Fitting a nanobody to a RinA family regulator

A helical surface that mixes aromatic and aliphatic side chains with charged ones poses two problems: a binder must cover the oily patches closely, and it must offer partners to the polar groups it takes away from water. Here that surface belongs to a RinA family phage transcriptional regulator from Mitsuokella, and the binder is a nanobody. All structures and binding effects, however plausible, are computed rather than measured.

Target sequence: MQEIMTVDSMKDYMRAAGQYAARIASLTQEIQELVGDVLPHYSGWHVSGARGRLGASAVESAVTLAEKQRSKAARLMQEVLRMRRELAFLDTLECWDWCNVVRLHYFYGLRWPEIARRVHRCESTCRRYEIEQLEMLCDAWNAAVRKQSGLARAAVVQ

Starting nanobody: QVQLVESGGGLVQAGGSLRLSCAASGRTDGTYAMGWFRQAPGKEREFVAVVFWRRGSTDYAHSVKGRFTISRDNAKNTVYLQMNSLKPEDTAVYYCAVFVFVGRFSAQSYWGQGTQVTVSS

Backbone model:
């Protein structure tokens, strides 16, 4: 089951989630490199006569490596898709200027002076909104964990 | 699925007061904020006031600060907007909104149908 979320762990989670655009680009590039590395480009290939079975074993090893690399690329893509689903929640927070401070800071990486200018509030007000918004997100997380545990208990009692 | 009922709008002279109320019903567990927005004809909807549910902190649009006060009744899932020193520029349809976490990674907003406030000079 999920851990109880604290403000500090929520900050870490939000920082990790806020880097998803760069992580998606990096994972996408890694996947493309894995696929490209598995599909060798041969020009000038020639076969020494006595190596037929050894060549077959090397081909089998290359196919096995290609399947491993393809499986690794698929897992990376699934991770990218999972991160996008989790981060889509940040875009569904109905926000006017003050609600966006957590998204602006952790998701888009803006510094507090810039956030303050964009939302037309002083930095201390923005930092107060940050703390309150993180606490509410923790409340939602912990309520969801408790709800899952309650449903599991209810099913056992039945 | 949250239903909102606004009330308290009407016609008032400049300098007068009105009190709007908004009651939320349905699945309101997970409410994290309620607030008021307004839309004048030909303009985009704009923020007026909000109250955070956990600590009761409030915030206001600069144009209404000092004149409007938002308050809440947690037992009734109800918010109020006390509007004092009303100006013709405050004329708009006022919408109540409730902002609800509906899951760990899911939030929804629900909006009322609005109540007309008209301030005559």

Numbering is sequential along each chain and follows no antibody scheme. Each trial mutates the baseline, meaning the best nanobody so far.

1. The variant with R to Q at position 54 and S to G at position 106 is predicted to engage the target far less strongly than the baseline. In CDR2, R54 forms salt bridges with target E135 and D139, which neutral glutamine cannot reproduce. In CDR3, S106 only grazes target F89. The variant has no reliable pose, so lost charge pairing is only a likely cause.

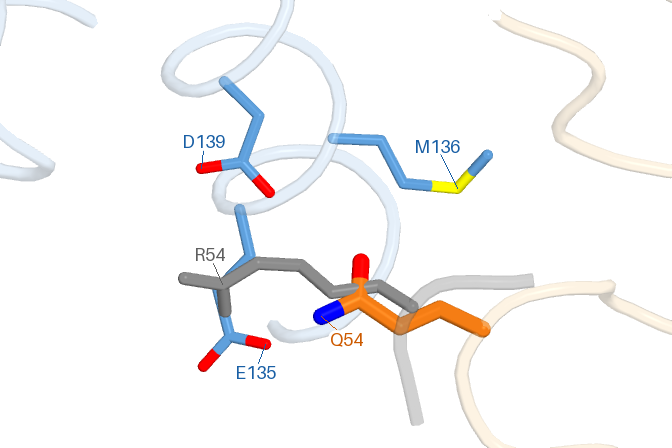
R to Q at position 54 near target E135 and D139, with the old side chain gray, the new one orange and target residues blue. Dashes in these pictures mark polar contacts in a single prediction; a bond that most other predictions lack is treated as absent in the text.

2. After F to I at position 105 and S to G at position 106, predicted affinity is much lower. The ring of F105 in CDR3 lies against target Y13, E86, F89 and W141. No dependable pose emerges, but isoleucine may cover this largely aromatic patch poorly, and glycine may loosen the loop.

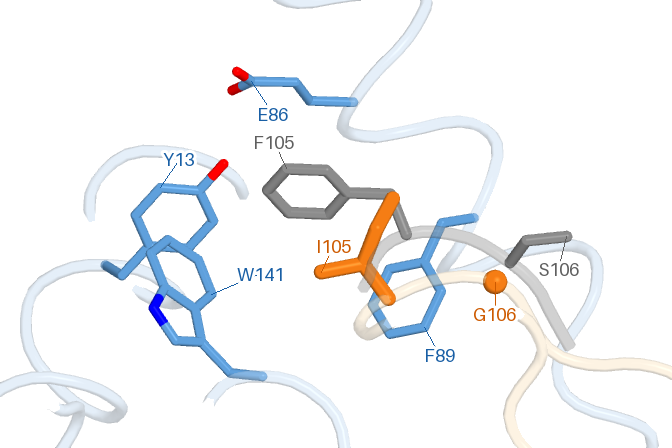
F to I at position 105 and S to G at position 106, overlaid on the earlier pose near target F89 and W141.

3. With F to S at position 101 and F to Y at position 105, the modelled interaction suffers greatly. F101 in CDR3 rests on target F89, M136, L137 and A140. The variant cannot be placed confidently, though serine would presumably leave this hydrophobic patch uncovered, while tyrosine brings a hydroxyl to the neighboring one.

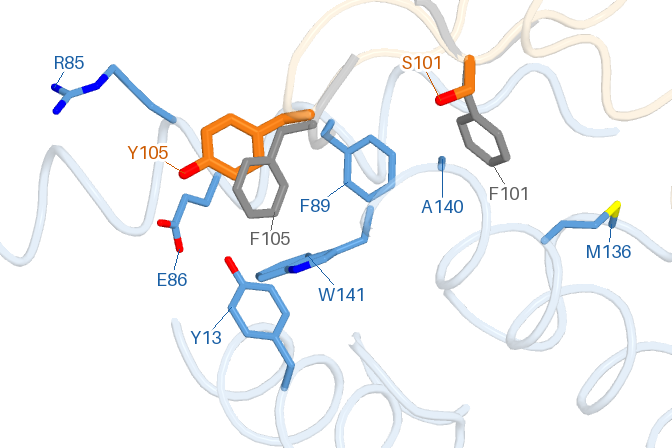
F to S at position 101 and F to Y at position 105, overlaid on the earlier pose near target F89, M136 and W141.

4. With F to S at position 99 and S to R at position 106, predicted binding is stronger than for the baseline. In CDR3, F99 leans on target E94, whereas S99 hydrogen-bonds to target W96. Binder A33 now also meets W96, and framework F37 and W111 reach target C95, suggesting that less bulk allows a closer fit. R106, like the serine before it, only brushes target F89. Both mutations are carried forward.

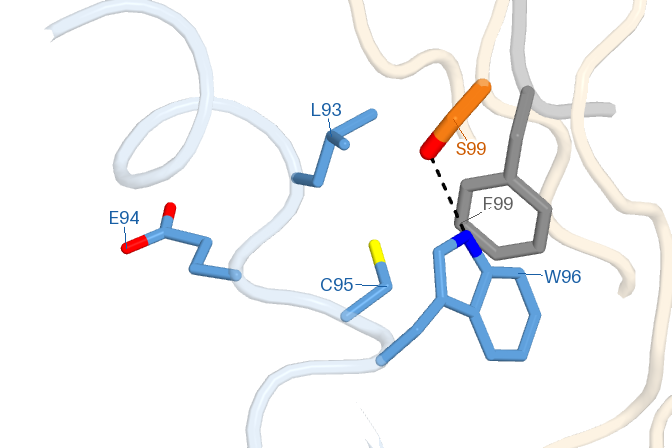
F to S at position 99, with target E94, C95 and W96.

5. When you introduce Y to Q at position 32 and F to V at position 105, predicted affinity falls. In CDR1, Y32 covers target L93, W96 and M136, but glutamine keeps only M136. Valine retains target W141 and trades E86 and F89 for M10 and L137. New hydrogen bonds from binder R104 and S109 apparently do not make up for the two rings.

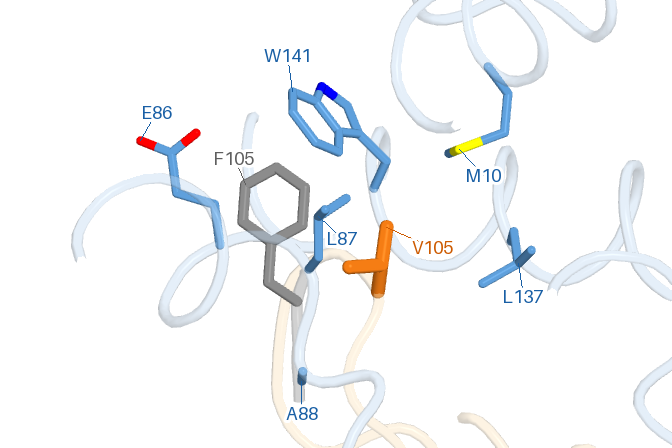
F to V at position 105 near target M10, L137 and W141, with the old binder overlaid on the new pose.

6. Given R to N at position 55 and R to E at position 104, binding is expected to be greatly diminished. Binder R55 pairs with target E135, while binder R104 hydrogen-bonds to target Q2 and lies along W141 and A144. The new pose is uncertain, but losing positive charge near an acidic helix is plausibly costly.

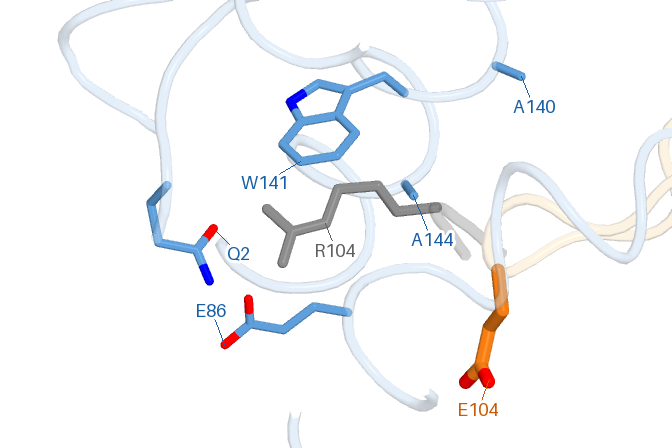
R to E at position 104, with target Q2, W141 and A144.

7. The variant with S to Q at position 99 and S to D at position 109 is predicted to bind far less strongly than the baseline. Glutamine touches target L93 but drops the hydrogen bond to W96, which also loses contact with binder Y32. Aspartate skims target T92, L93, C95 and W96, none of which can balance its charge.

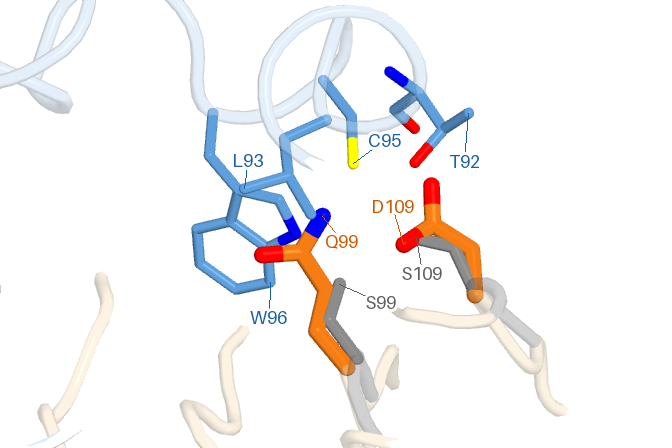
S to Q at position 99 and S to D at position 109, with target L93 and W96.

8. After D to G at position 59 and F to S at position 101, computed affinity is much lower. D59 in CDR2 makes a salt bridge with target R121 and a hydrogen bond to Y129, and glycine can offer neither. Binder F101 loses its ring too, so two separate anchors probably go, although no trustworthy pose confirms this.

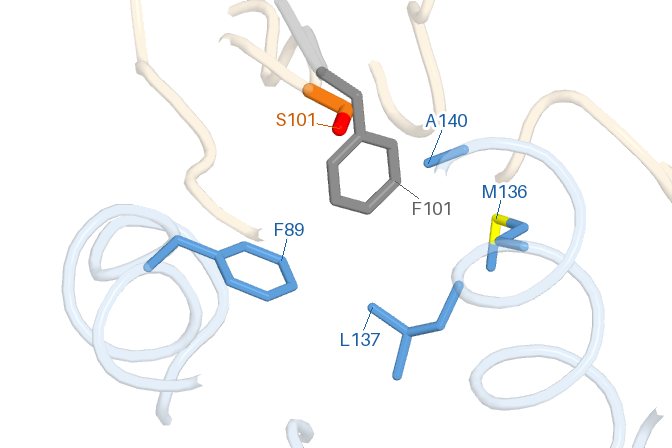
F to S at position 101, overlaid on the earlier pose near target M136, L137 and A140.

9. The predicted interaction suffers badly with V to I at position 50 and F to H at position 52. In CDR2, V50 contacts target W96 and W98, and F52 contacts target C99 and Y129. The variant's placement is unresolved, but isoleucine might crowd the tryptophans, and the more polar histidine might pack poorly.

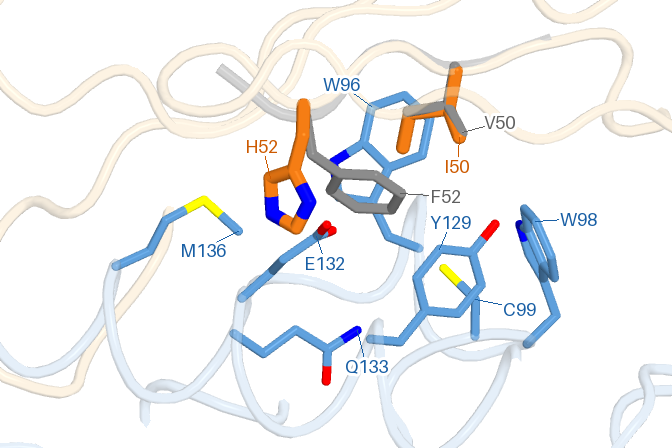
V to I at position 50 and F to H at position 52, overlaid on the earlier pose near target W96, W98 and Y129.

10. With Y to I at position 32 and S to T at position 109, modelled binding is far weaker than for the baseline. Binder S109 hardly reaches the target, whereas Y32 spreads across target L93, W96 and M136. Losing that flat ring seems the likelier cause, though there is no firm pose to inspect.

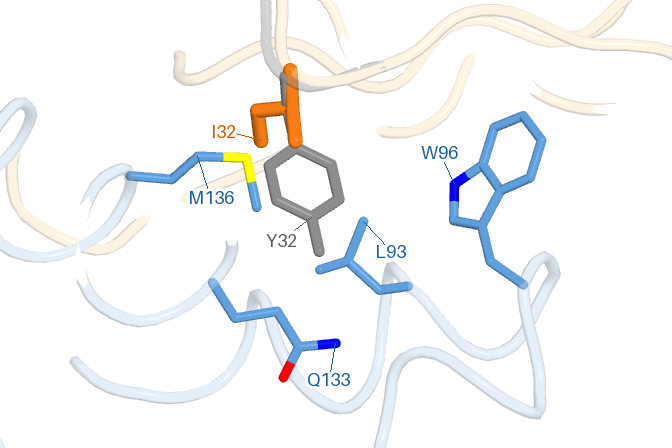
Y to I at position 32, with target L93, W96 and M136.

11. When you introduce S to L at position 57 and R to K at position 104, predicted affinity rises. S57 in CDR2 hydrogen-bonds to target R128 and E132. Leucine instead nestles against both and against Y129, a reminder that charged side chains also offer nonpolar stems. Lysine preserves the arginine's contacts, and binder Y32 and R54 gain hydrogen bonds to target T92 and E132, respectively. Neither mutation is tested alone, and both join the baseline.

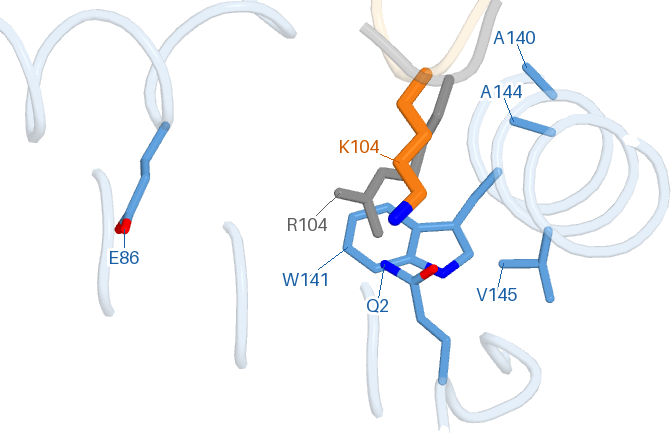
R to K at position 104, with target Q2, W141 and A144.

12. Given Y to W at position 32 and D to F at position 59, expected binding is sharply diminished. Binder Y32 hydrogen-bonds to the backbone of target T92, an arrangement that bulkier tryptophan may upset. Phenylalanine cannot replace the salt bridge to target R121. Without a credible pose, both explanations remain tentative.

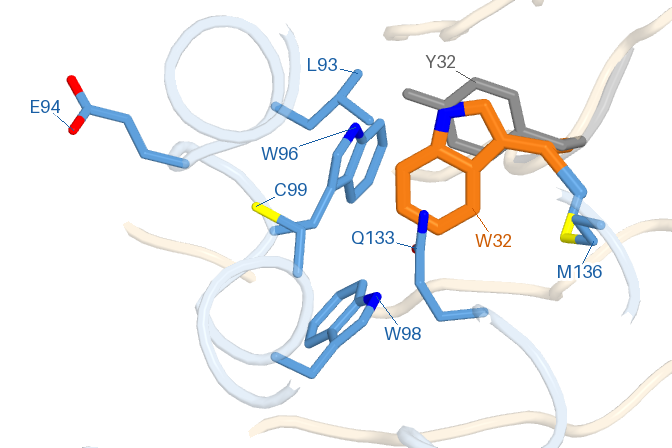
Y to W at position 32, with target L93, W96 and M136.

13. The variant with F to M at position 52 and K to R at position 104 is predicted to engage the target less strongly than the baseline. F52 spans target W96, C99, Y129, E132 and M136, while methionine reaches only W98 and E132. Arginine keeps target W141 but misses Q2 and A144. It reaches both in an earlier baseline, so the fit may have shifted.

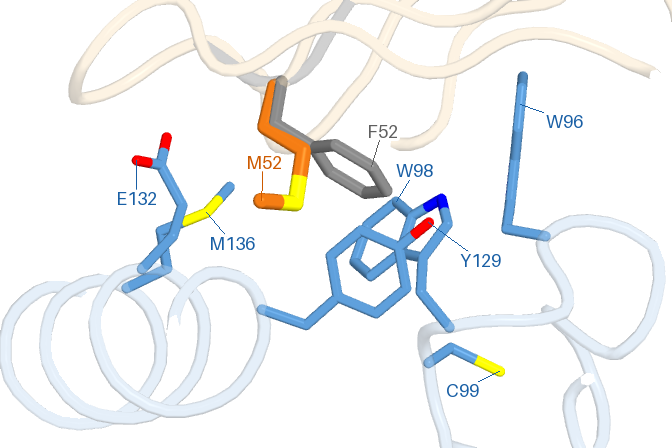
F to M at position 52, with target W96, W98, Y129 and E132.

14. After G to Y at position 35 and V to G at position 50, predicted affinity is far lower. G35 in CDR1 scarcely meets target W96. Tyrosine presses against it, but binder positions 33 and 50 lose their contacts with that tryptophan. Added bulk on one side apparently does not fill a gap on another.

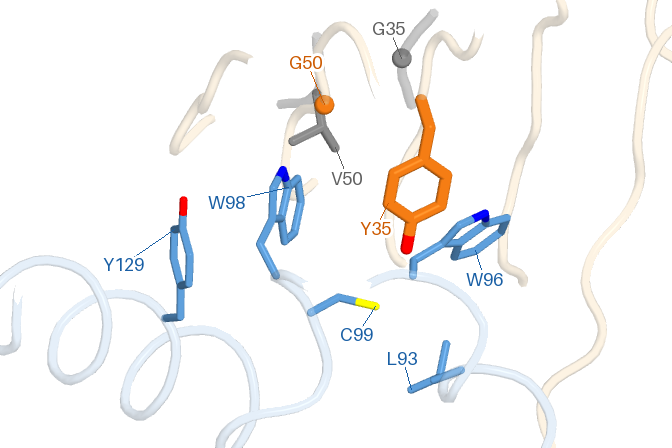
G to Y at position 35 and V to G at position 50, with target W96 and W98.

15. With G to Y at position 35 and F to H at position 105, the computed interaction suffers heavily. Tyrosine now meets target C95, while binder A33 and F47 part from target W96, which may reflect crowding. Binder F105 touches target M10, Y13, A88, F89, L137 and W141, but histidine retains only W141.

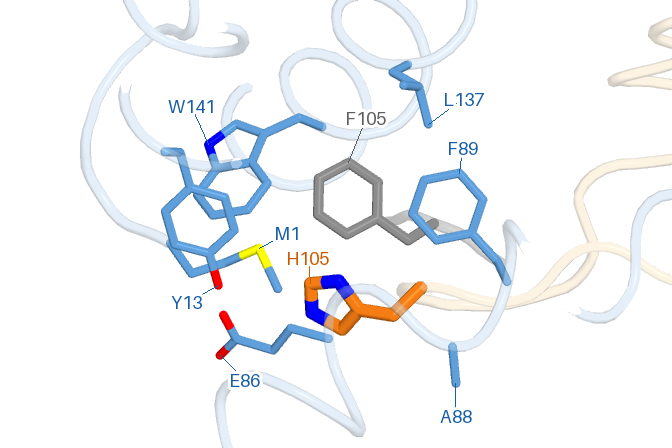
F to H at position 105, with target Y13, F89 and W141.

16. With S to F at position 99 and A to S at position 107, predicted binding is much weaker than for the baseline. The restored phenylalanine swaps the hydrogen bond to target W96 for packing, and binder F37 loses target C95, again suggesting limited room. In CDR3, A107 rests on target T92, whereas serine merely grazes E94.

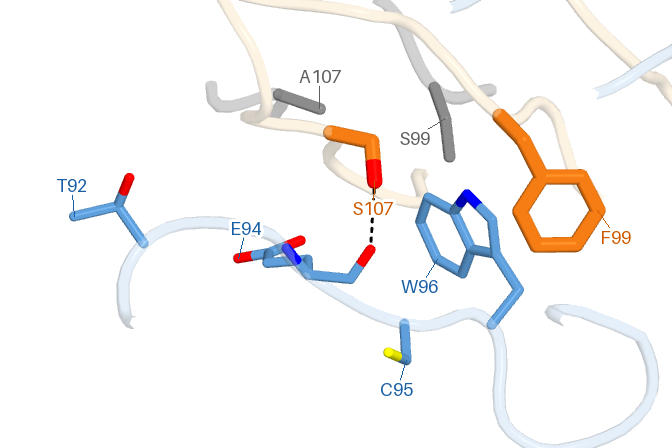
S to F at position 99 and A to S at position 107, with target T92, E94 and W96.

17. When you introduce S to Y at position 99 and F to L at position 105, predicted affinity falls steeply. Tyrosine contacts target L93 without hydrogen-bonding to W96, and binder Y32 loses its hold on target T92, L93 and W96, as if displaced. Leucine keeps much of the phenylalanine's patch but misses target A88 and F89.

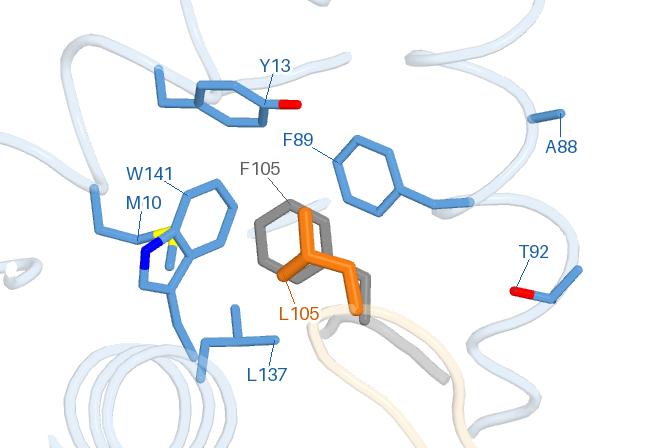
F to L at position 105, with target Y13, A88, F89 and W141.

The best design comes from trial 11 and combines F to S at position 99, S to R at position 106, S to L at position 57 and R to K at position 104. It is predicted to bind far better than the starting nanobody, with moderate confidence in the modelled interface.

Final nanobody: QVQLVESGGGLVQAGGSLRLSCAASGRTDGTYAMGWFRQAPGKEREFVAVVFWRRGLTDYAHSVKGRFTISRDNAKNTVYLQMNSLKPEDTAVYYCAVSVFVGKFRAQSYWGQGTQVTVSS

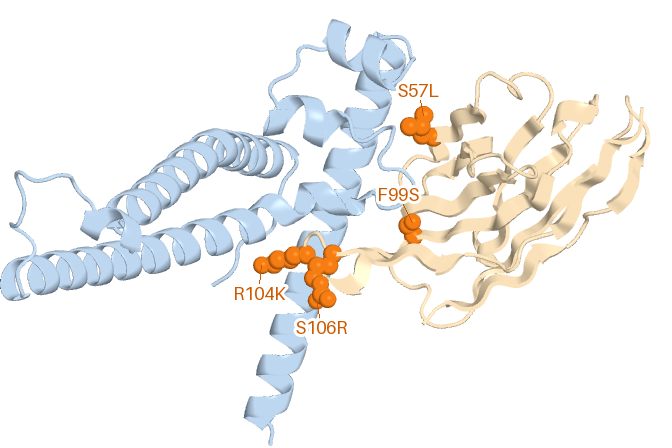
The final complex, with the target pale blue, the binder pale orange and the mutated side chains as orange spheres.

The predictions favor a binder that makes room for target W96, with a small hydrogen-bonding serine at position 99, glycine at 35 and valine at 50. They favor aromatic rings over the hydrophobic patches, supplied by binder Y32, F52, F101 and F105, and leucine at 57 against target R128, Y129 and E132. For the charged groups, they favor binder R54 and R55 facing the acidic stretch around target E135, and binder D59 facing target R121. A long, positive side chain at 104 suits the surface by target W141.

Designs fare worse in the predictions when they add bulk at 35 or 99, replace those rings or remove those charges. Because every trial pairs two mutations, each preference for a single position remains an inference.